Mutation rounds on a nanobody against a PAAR repeat-containing protein

The target is a PAAR repeat-containing protein from Burkholderiaceae.

Target sequence: MGKALVCNGDETTTGGHVIATASTMFDGERRIALDREMATCGNCPGEHPIKGTGTDMDEDGRASVLDGDRVLCPCGKNHVKAHPDAGCSA

Starting nanobody, numbered sequentially along the chain: QLQLVESGGGLVQAGGSLRLSCTASGSAYDMGWFRQGPGKEREFVAVILFDDGSTYYVDSVKGRFTISRDNAKNTLYLQMNSLKSEDTAVYYCAAPEDEESGIWAYWGKGTRVTVSS

Predicted complex (target, then binder):
């Protein structure tokens, strides 16, 4: 069973949210996030890049972001969470 | 215990360049640079991943800073060009305890960078 894809506006484990505008792929109306796009963190100021691991579903070689992928912020505890209604996985 | 020692900080005029180094006492997984400016919380600057060498930067330093790594010397570098006063901070080298958690468990003592106008 693959992991769900994360989209723009999805939450993170520390209370942040995904900011993803680069891809042309959508899960319903929600834009799928790609590697190196940004997220906020409830513990850290600012926006931080996401390490996307969805190499099986990519856009021009840029991996998608899967449920549980890391946000590279100083606290080290911030991970993206796919929306419960996510319809796509990889 | 992995030990990390930063060097290369100093006083530089805006527009100038510095190269920071961080020597690890042994092999590390990912390595990264963080910084803490006066009166601010510690923030992410750049990271280089162990598995594929991918690099990630905070937007404010993209195109100006370059992270790199010499695995044979267990040394991480940060080339900082076109420095601005807002880059003034103590710069820290960091490494996670393990690849899976991503928790930055090991930190150097930091090296101070001051950018004068």
């Amino acid at each position: 069973m693959g992991k769900a894809l994360v989209c723009n506006g999805d939450e993170t484990t520390t209370g942040g949210h995904v900011i993803a505008t680069a891809s042309t792929m959508f899960d319903g109306e929600r834009r799928i996030a790609l590697d190196r796009e940004m997220a906020t963190c409830g513990n850290c100021p600012g926006e931080h890049p996401i390490k996307g691991t969805g190499t099986d579903m990519d856009e021009d070689g840029r991996a998608s972001v899967l449920d549980g992928d890391r946000v590279l912020c100083p606290c080290g505890k911030n991970h993206v969470k796919a929306h419960p209604d996510a319809g796509c996985s990889a | 215990q992995l030990q990390l020692v930063e060097s290369g900080g100093g006083l530089v005029q805006a527009g100038g360049s510095l190269r920071l180094s961080c020597t690890a006492s042994g092999s590390a997984y990912d390595m990264g640079w963080f910084r803490q400016g006066p009166g601010k919380e510690r923030e992410f600057v750049a990271v280089i991943l162990f598995d594929d060498g991918s690099t990630y930067y905070v937007d404010s330093v993209k195109g100006r800073f370059t992270i790199s790594r010499d695995n044979a010397k267990n040394t991480l570098y940060l080339q900082m060009n076109s420095l601005k006063s807002e880059d003034t901070a103590v710069y820290y080298c960091a490494a996670p305890e393990d690849e899976e958690s991503g928790i930055w468990a090991y930190w150097g003592k930091g090296t101070r960078v001051t950018v004068s106008s």

All structures, and every verdict on whether a mutation helps, hurts or preserves binding, are computed rather than measured.

Round 1. S54Y puts a large aromatic side chain in place of binder Ser54, which has no assignable contacts because the starting design cannot be placed reliably on the target. If the binder takes on S54Y, its engagement with the target will likely be impaired. The variant's placement is also uncertain, so no contact explains the decline. The starting design remains the current lead.

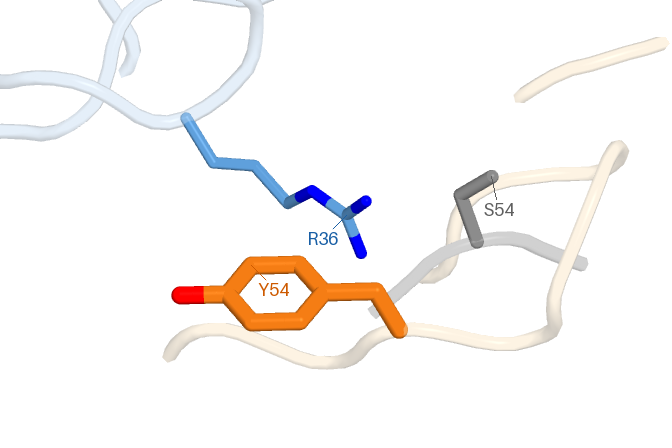
S54Y near target Arg36, with the old side chain in gray, the new one in orange and the target residue in blue. These views use one predicted model apiece and draw its polar contacts as dashes; the discussion ignores those that don't recur across predictions.

Round 2. L49R/S101A adds a positive charge at binder Leu49 and removes the hydroxyl of Ser101, neither of which has a known partner. Under this pair, predicted affinity goes down. There is still no dependable model of the complex, and the two effects cannot be separated. Both mutations are dropped.

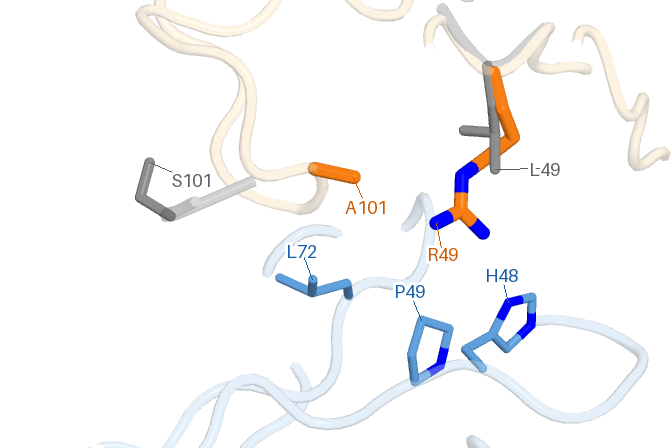
L49R/S101A with target His48, Pro49 and Leu72, the old binder overlaid on the new pose.

Round 3. G102E gives an acidic side chain to binder Gly102, a CDR3 residue with no defined contacts. The likely effect is that binding gets much stronger. The nanobody now takes a well-defined position, with Glu102 resting against target Arg70 and hydrogen bonding to target His79. A carboxylate plausibly suits this basic, polar patch, and replacing glycine may also restrain the loop. G102E is carried forward.

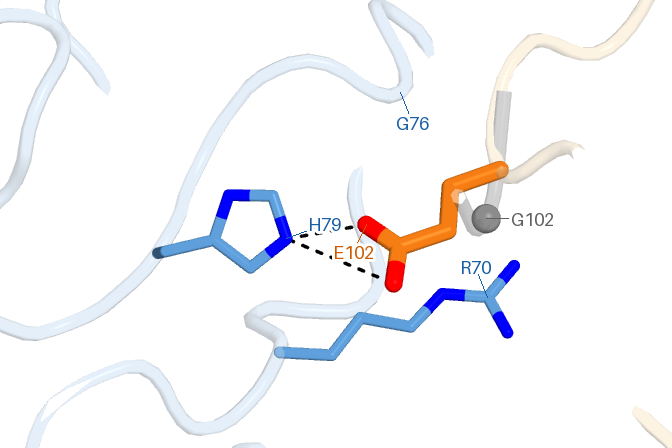
G102E with target Arg70, Gly76 and His79.

Round 4. Y56W/W104Y changes two binder aromatics. Tyr56 hydrogen bonds to target Asp35 and lies against Asp35, Arg36, Pro49, Lys51 and Leu72, while Trp104 covers target Pro74 and hydrogen bonds to the Cys73 backbone. If the binder takes on both, its engagement will likely be severely impaired. The complex is no longer modelled with confidence. Tryptophan may be too bulky for the surroundings of position 56, but either mutation could be responsible. The current lead stands.

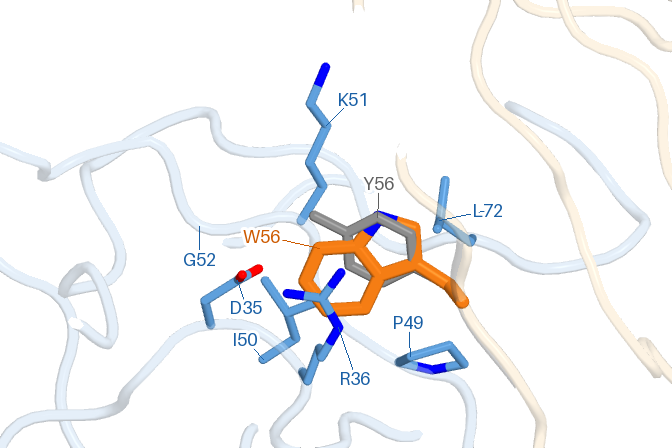
Y56W overlaid on the earlier pose, with target Asp35, Arg36, Pro49, Lys51 and Leu72.

Round 5. W104F trims the binder indole that meets target Cys73 and Pro74 to a phenyl ring. Under W104F, predicted affinity goes up. Phe104 still covers target Pro74, and a backbone-to-backbone hydrogen bond with that proline replaces the bond to Cys73. Binder Glu102 gains a salt bridge to target Arg70, and binder Val58 reaches target Met38. Against this, binder Phe44 and Ile103 leave target Leu72 and Lys77, respectively, and binder Lys62 nears the similarly charged target Arg62. The smaller ring may let the loop seat better overall. W104F is kept.

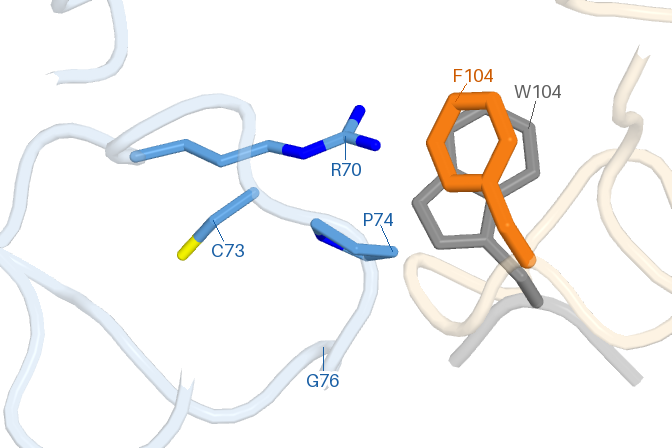
W104F with target Arg70, Cys73, Pro74 and Gly76.

Round 6. D51E lengthens binder Asp51, which forms a salt bridge with target Lys51. The likely effect is that binding gets neither stronger nor weaker. Glu51 makes the same bridge, presumably because the flexible lysine accommodates an extra methylene. The current lead retains Asp51.

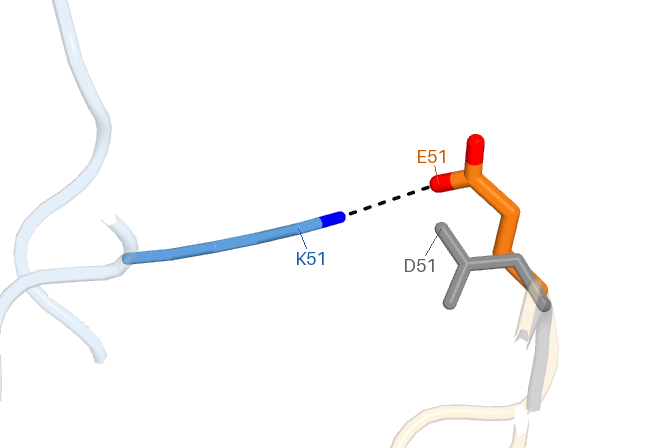
D51E with target Lys51.

Round 7. I103R replaces binder Ile103, which only grazes target Pro74, Cys75 and Gly76. If the binder takes on I103R, its engagement will likely be enhanced. Arg103 settles against target Cys75 without forming a salt bridge. This suggests a benefit of shape, with a side chain unbranched near the backbone fitting where beta-branched isoleucine makes little contact. I103R joins the current lead.

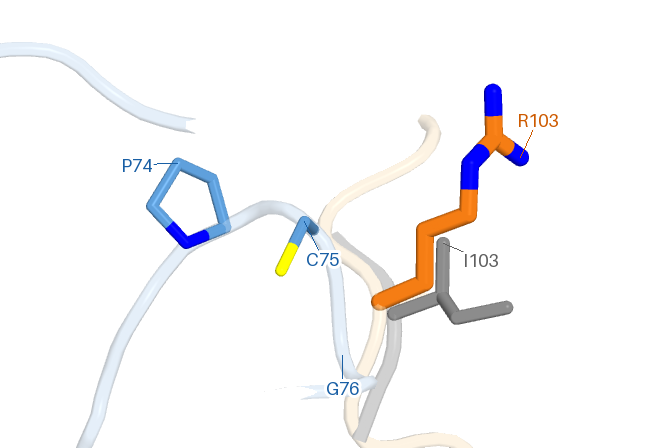
I103R with target Pro74, Cys75 and Gly76.

Round 8. R103K/F104V alters binder Arg103, which leans on target Cys75, and Phe104, which holds target Pro74 through packing and a backbone hydrogen bond. Under this pair, computed affinity goes down. Neither new residue keeps a steady contact, and the nanobody shifts. Binder Glu41 leaves target Pro45, binder Thr55 loses its backbone hydrogen bond to target Arg36, and binder Tyr56 stops packing against target Asp35. New contacts, including a salt bridge from binder Asp52 to target Lys51, apparently do not compensate. Valine may be too small to cover the proline, though its effect is not isolated. Neither mutation is kept.

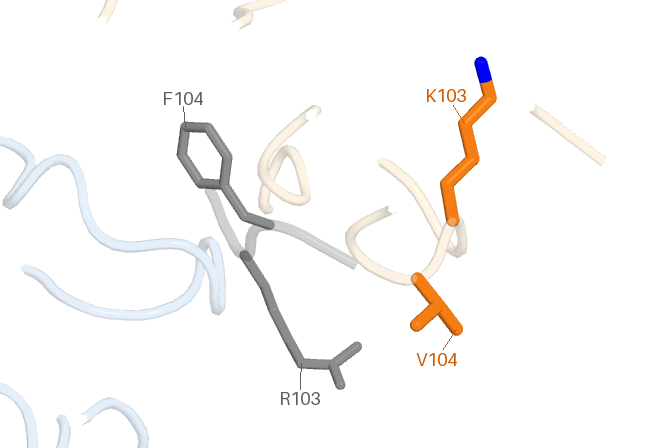
R103K/F104V, the old binder overlaid on the new pose, with no target residue close enough to draw.

Round 9. A28V enlarges binder Ala28, a CDR1 residue with no consistent target contact. The likely effect is that binding stays about the same. Val28 finds no partner either, which probably explains why the extra bulk matters little. The current lead is unchanged.

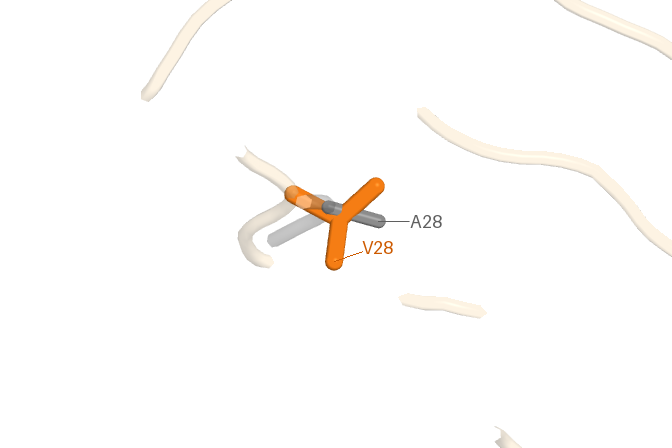
A28V, with no target residue within drawing range.

Round 10. A28V/P96V combines that mutation with a valine in place of binder Pro96, at the base of CDR3. Neither old residue steadily touches the target. If the binder takes on the pair, its engagement will likely be enhanced. Val28 still has no partner, and Val96 just brushes target Arg70. Binder Glu102 gains a backbone hydrogen bond to that arginine, and binder Asp59 moves away from the like charge of target Glu47, although binder Tyr56 loses its packing against target Asp35. Since A28V alone is neutral, P96V is the likelier cause, perhaps by letting the loop backbone adjust. Both mutations are carried forward.

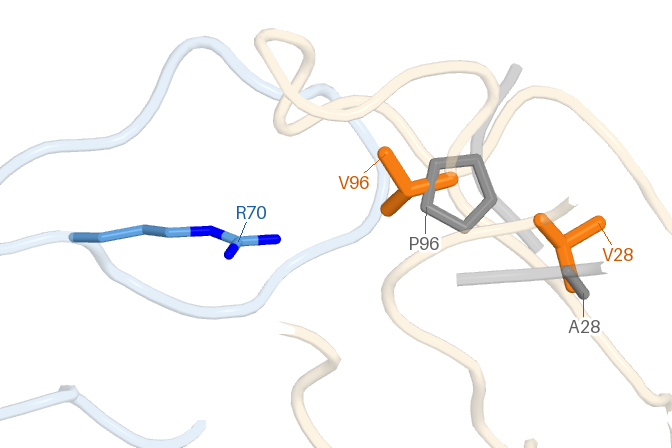
A28V/P96V with target Arg70.

Round 11. D51S removes the charge that pairs binder Asp51 with target Lys51. Under D51S, predicted affinity holds steady. Ser51 makes no lasting contact, so the salt bridge seems to contribute little, possibly because the cost of desolvating both charges offsets their attraction. Asp51 stays.

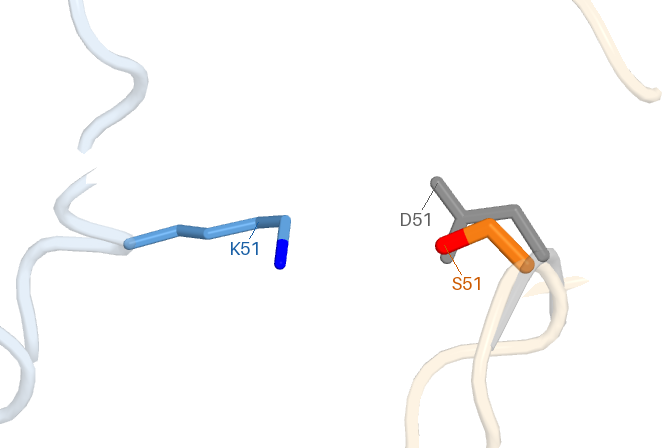
D51S with target Lys51.

Round 12. D52Y/Y56Q replaces binder Asp52, which skims target Lys51, and binder Tyr56, which hydrogen bonds to target Asp35 and nestles among Arg36, Pro49, Lys51 and Leu72. The likely effect is that binding gets much weaker. No reliable binding arrangement remains. Glutamine lacks the broad face of an aromatic ring, a plausible cause, but added bulk at position 52 could also contribute. The pair is discarded.

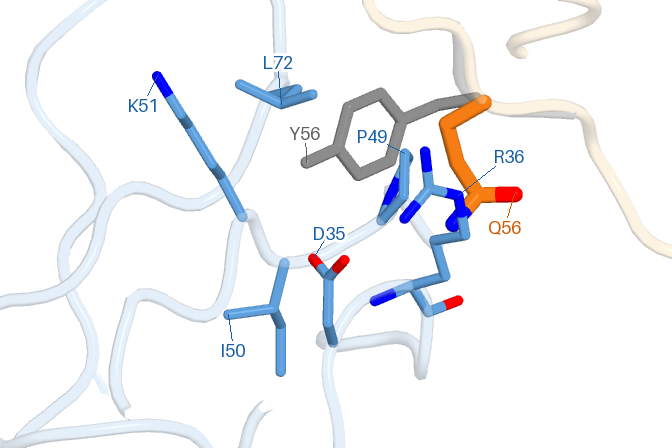
Y56Q overlaid on the earlier pose, with target Asp35, Arg36, Pro49, Lys51 and Leu72.

Round 13. Y56F removes only the hydroxyl of binder Tyr56, the hydrogen-bond partner of target Asp35. If the binder takes on Y56F, its engagement will likely be preserved. The hydrogen bond disappears, but Phe56 still sits against target Arg36, Pro49, Lys51 and Leu72. Target Lys51 switches its salt bridge from binder Asp51 to Asp52 and gains a hydrogen bond with binder Ser54, while binder Phe44 reaches target Met38. The ring appears to matter more than the hydroxyl, though the new contacts may mask a cost. The current lead keeps Tyr56.

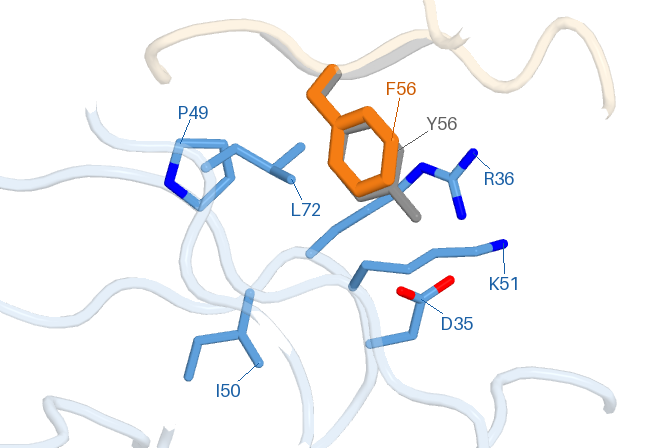
Y56F with target Asp35, Arg36, Pro49, Lys51 and Leu72.

Round 14. R103L swaps binder Arg103, lying against target Cys75, for an uncharged side chain. Under R103L, modelled affinity holds steady. Leu103 makes the same contact, although binder Glu102 loses its backbone hydrogen bond to target Arg70. The result suggests that position 103 contributes through packing and needs no positive charge. Arg103 is retained.

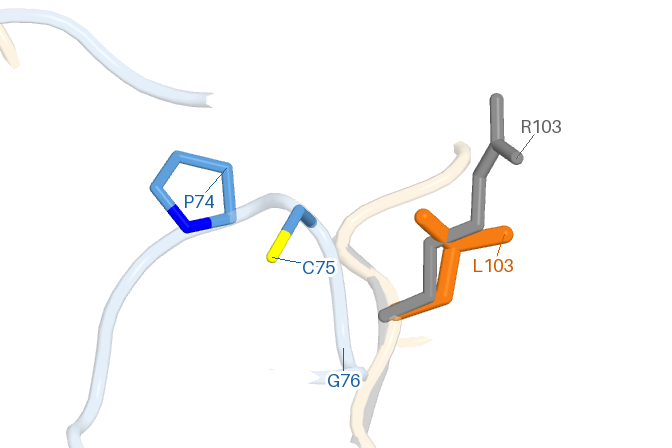
R103L with target Pro74, Cys75 and Gly76.

Round 15. D30S/Y56G neutralizes binder Asp30, which forms a salt bridge with target Arg70, and removes the binder Tyr56 side chain from its site among target Asp35, Arg36, Pro49, Lys51 and Leu72. The likely effect is that binding gets far weaker. The nanobody can no longer be positioned with confidence. Losing the ring would fit rounds 12 and 13, but losing the salt bridge may matter too. The current lead stands.

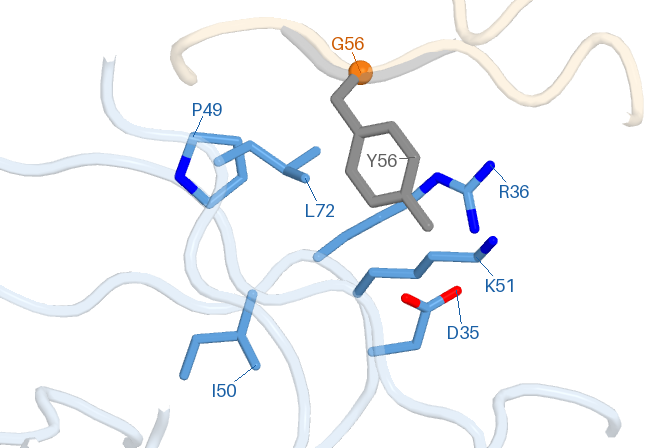
Y56G overlaid on the earlier pose, with target Asp35, Arg36, Pro49, Lys51 and Leu72.

Round 16. D98T replaces binder Asp98, a CDR3 residue without a regular partner on the target. If the binder takes on D98T, its engagement will likely be preserved. Thr98 also makes no steady contact, so the charge here seems unimportant to the interface. The mutation is not adopted.

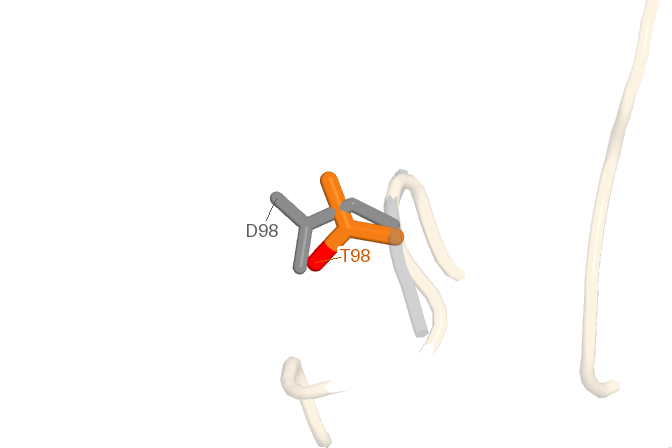
D98T, with no target residue near enough to show.

Round 17. S54R puts a long, basic side chain at binder Ser54, which lightly contacts target Arg36. Under S54R, expected affinity holds steady. Arg54 forms a salt bridge with target Asp35, hydrogen bonds to the target Gly52 backbone and lies along target Arg36, while binder Phe44 meets target Met38. Repulsion between the two arginines, together with the cost of ordering a flexible side chain, may cancel these gains. Ser54 stays.

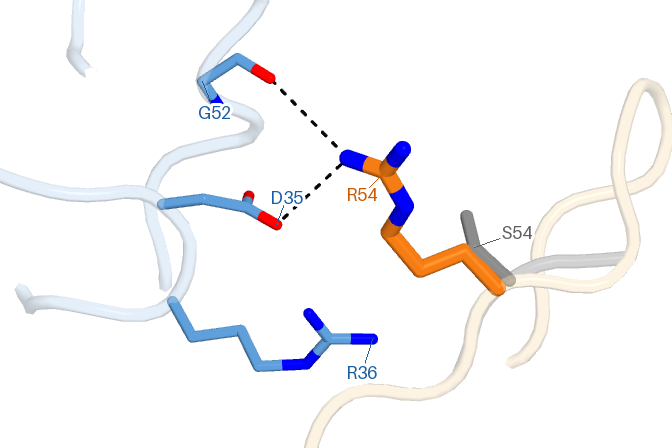
S54R with target Asp35, Arg36 and Gly52.

The best design is the lead from round 10, carrying A28V/P96V/G102E/I103R/W104F. It has a confidently modelled interface and is predicted to bind far better than the starting nanobody.

Final sequence: QLQLVESGGGLVQAGGSLRLSCTASGSVYDMGWFRQGPGKEREFVAVILFDDGSTYYVDSVKGRFTISRDNAKNTLYLQMNSLKSEDTAVYYCAAVEDEESERFAYWGKGTRVTVSS

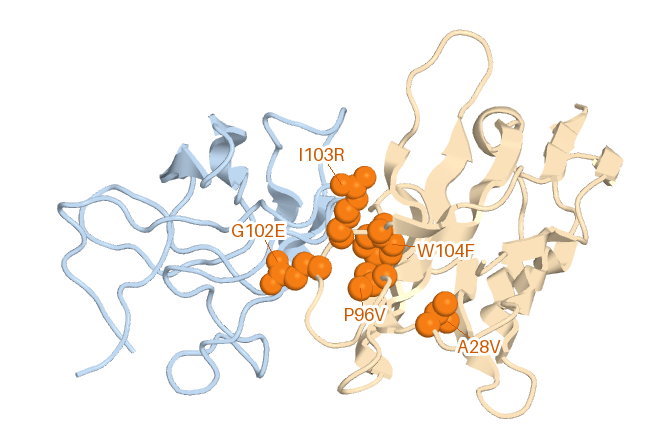
The whole final complex, with the target in pale blue, the binder in pale orange and side chains that differ from the start as orange spheres.

The predictions favor a binder that fits closely against the target loop from Arg70 to His79. Glutamate at binder position 102 gives the clearest gain, engaging both of those residues, while binder Asp30 also pairs with Arg70. At binder position 104, phenylalanine is preferred to tryptophan and joins binder Phe34 and Trp107 around target Pro74. Position 103 suits a side chain that reaches target Cys75, whether arginine or leucine, and valine appears preferable to proline at position 96, at least alongside Val28.

A second favored anchor is tyrosine or phenylalanine at binder position 56, set among target Arg36, Pro49, Lys51 and Leu72, with binder Leu49 sharing the last two. Tryptophan, glutamine and glycine at 56 each accompany a large predicted loss, and R103K/F104V a plain one, so they are best avoided, although all come from double mutants. Keeping the salt bridge at binder position 51 or adding one at 54 brings no clear predicted benefit.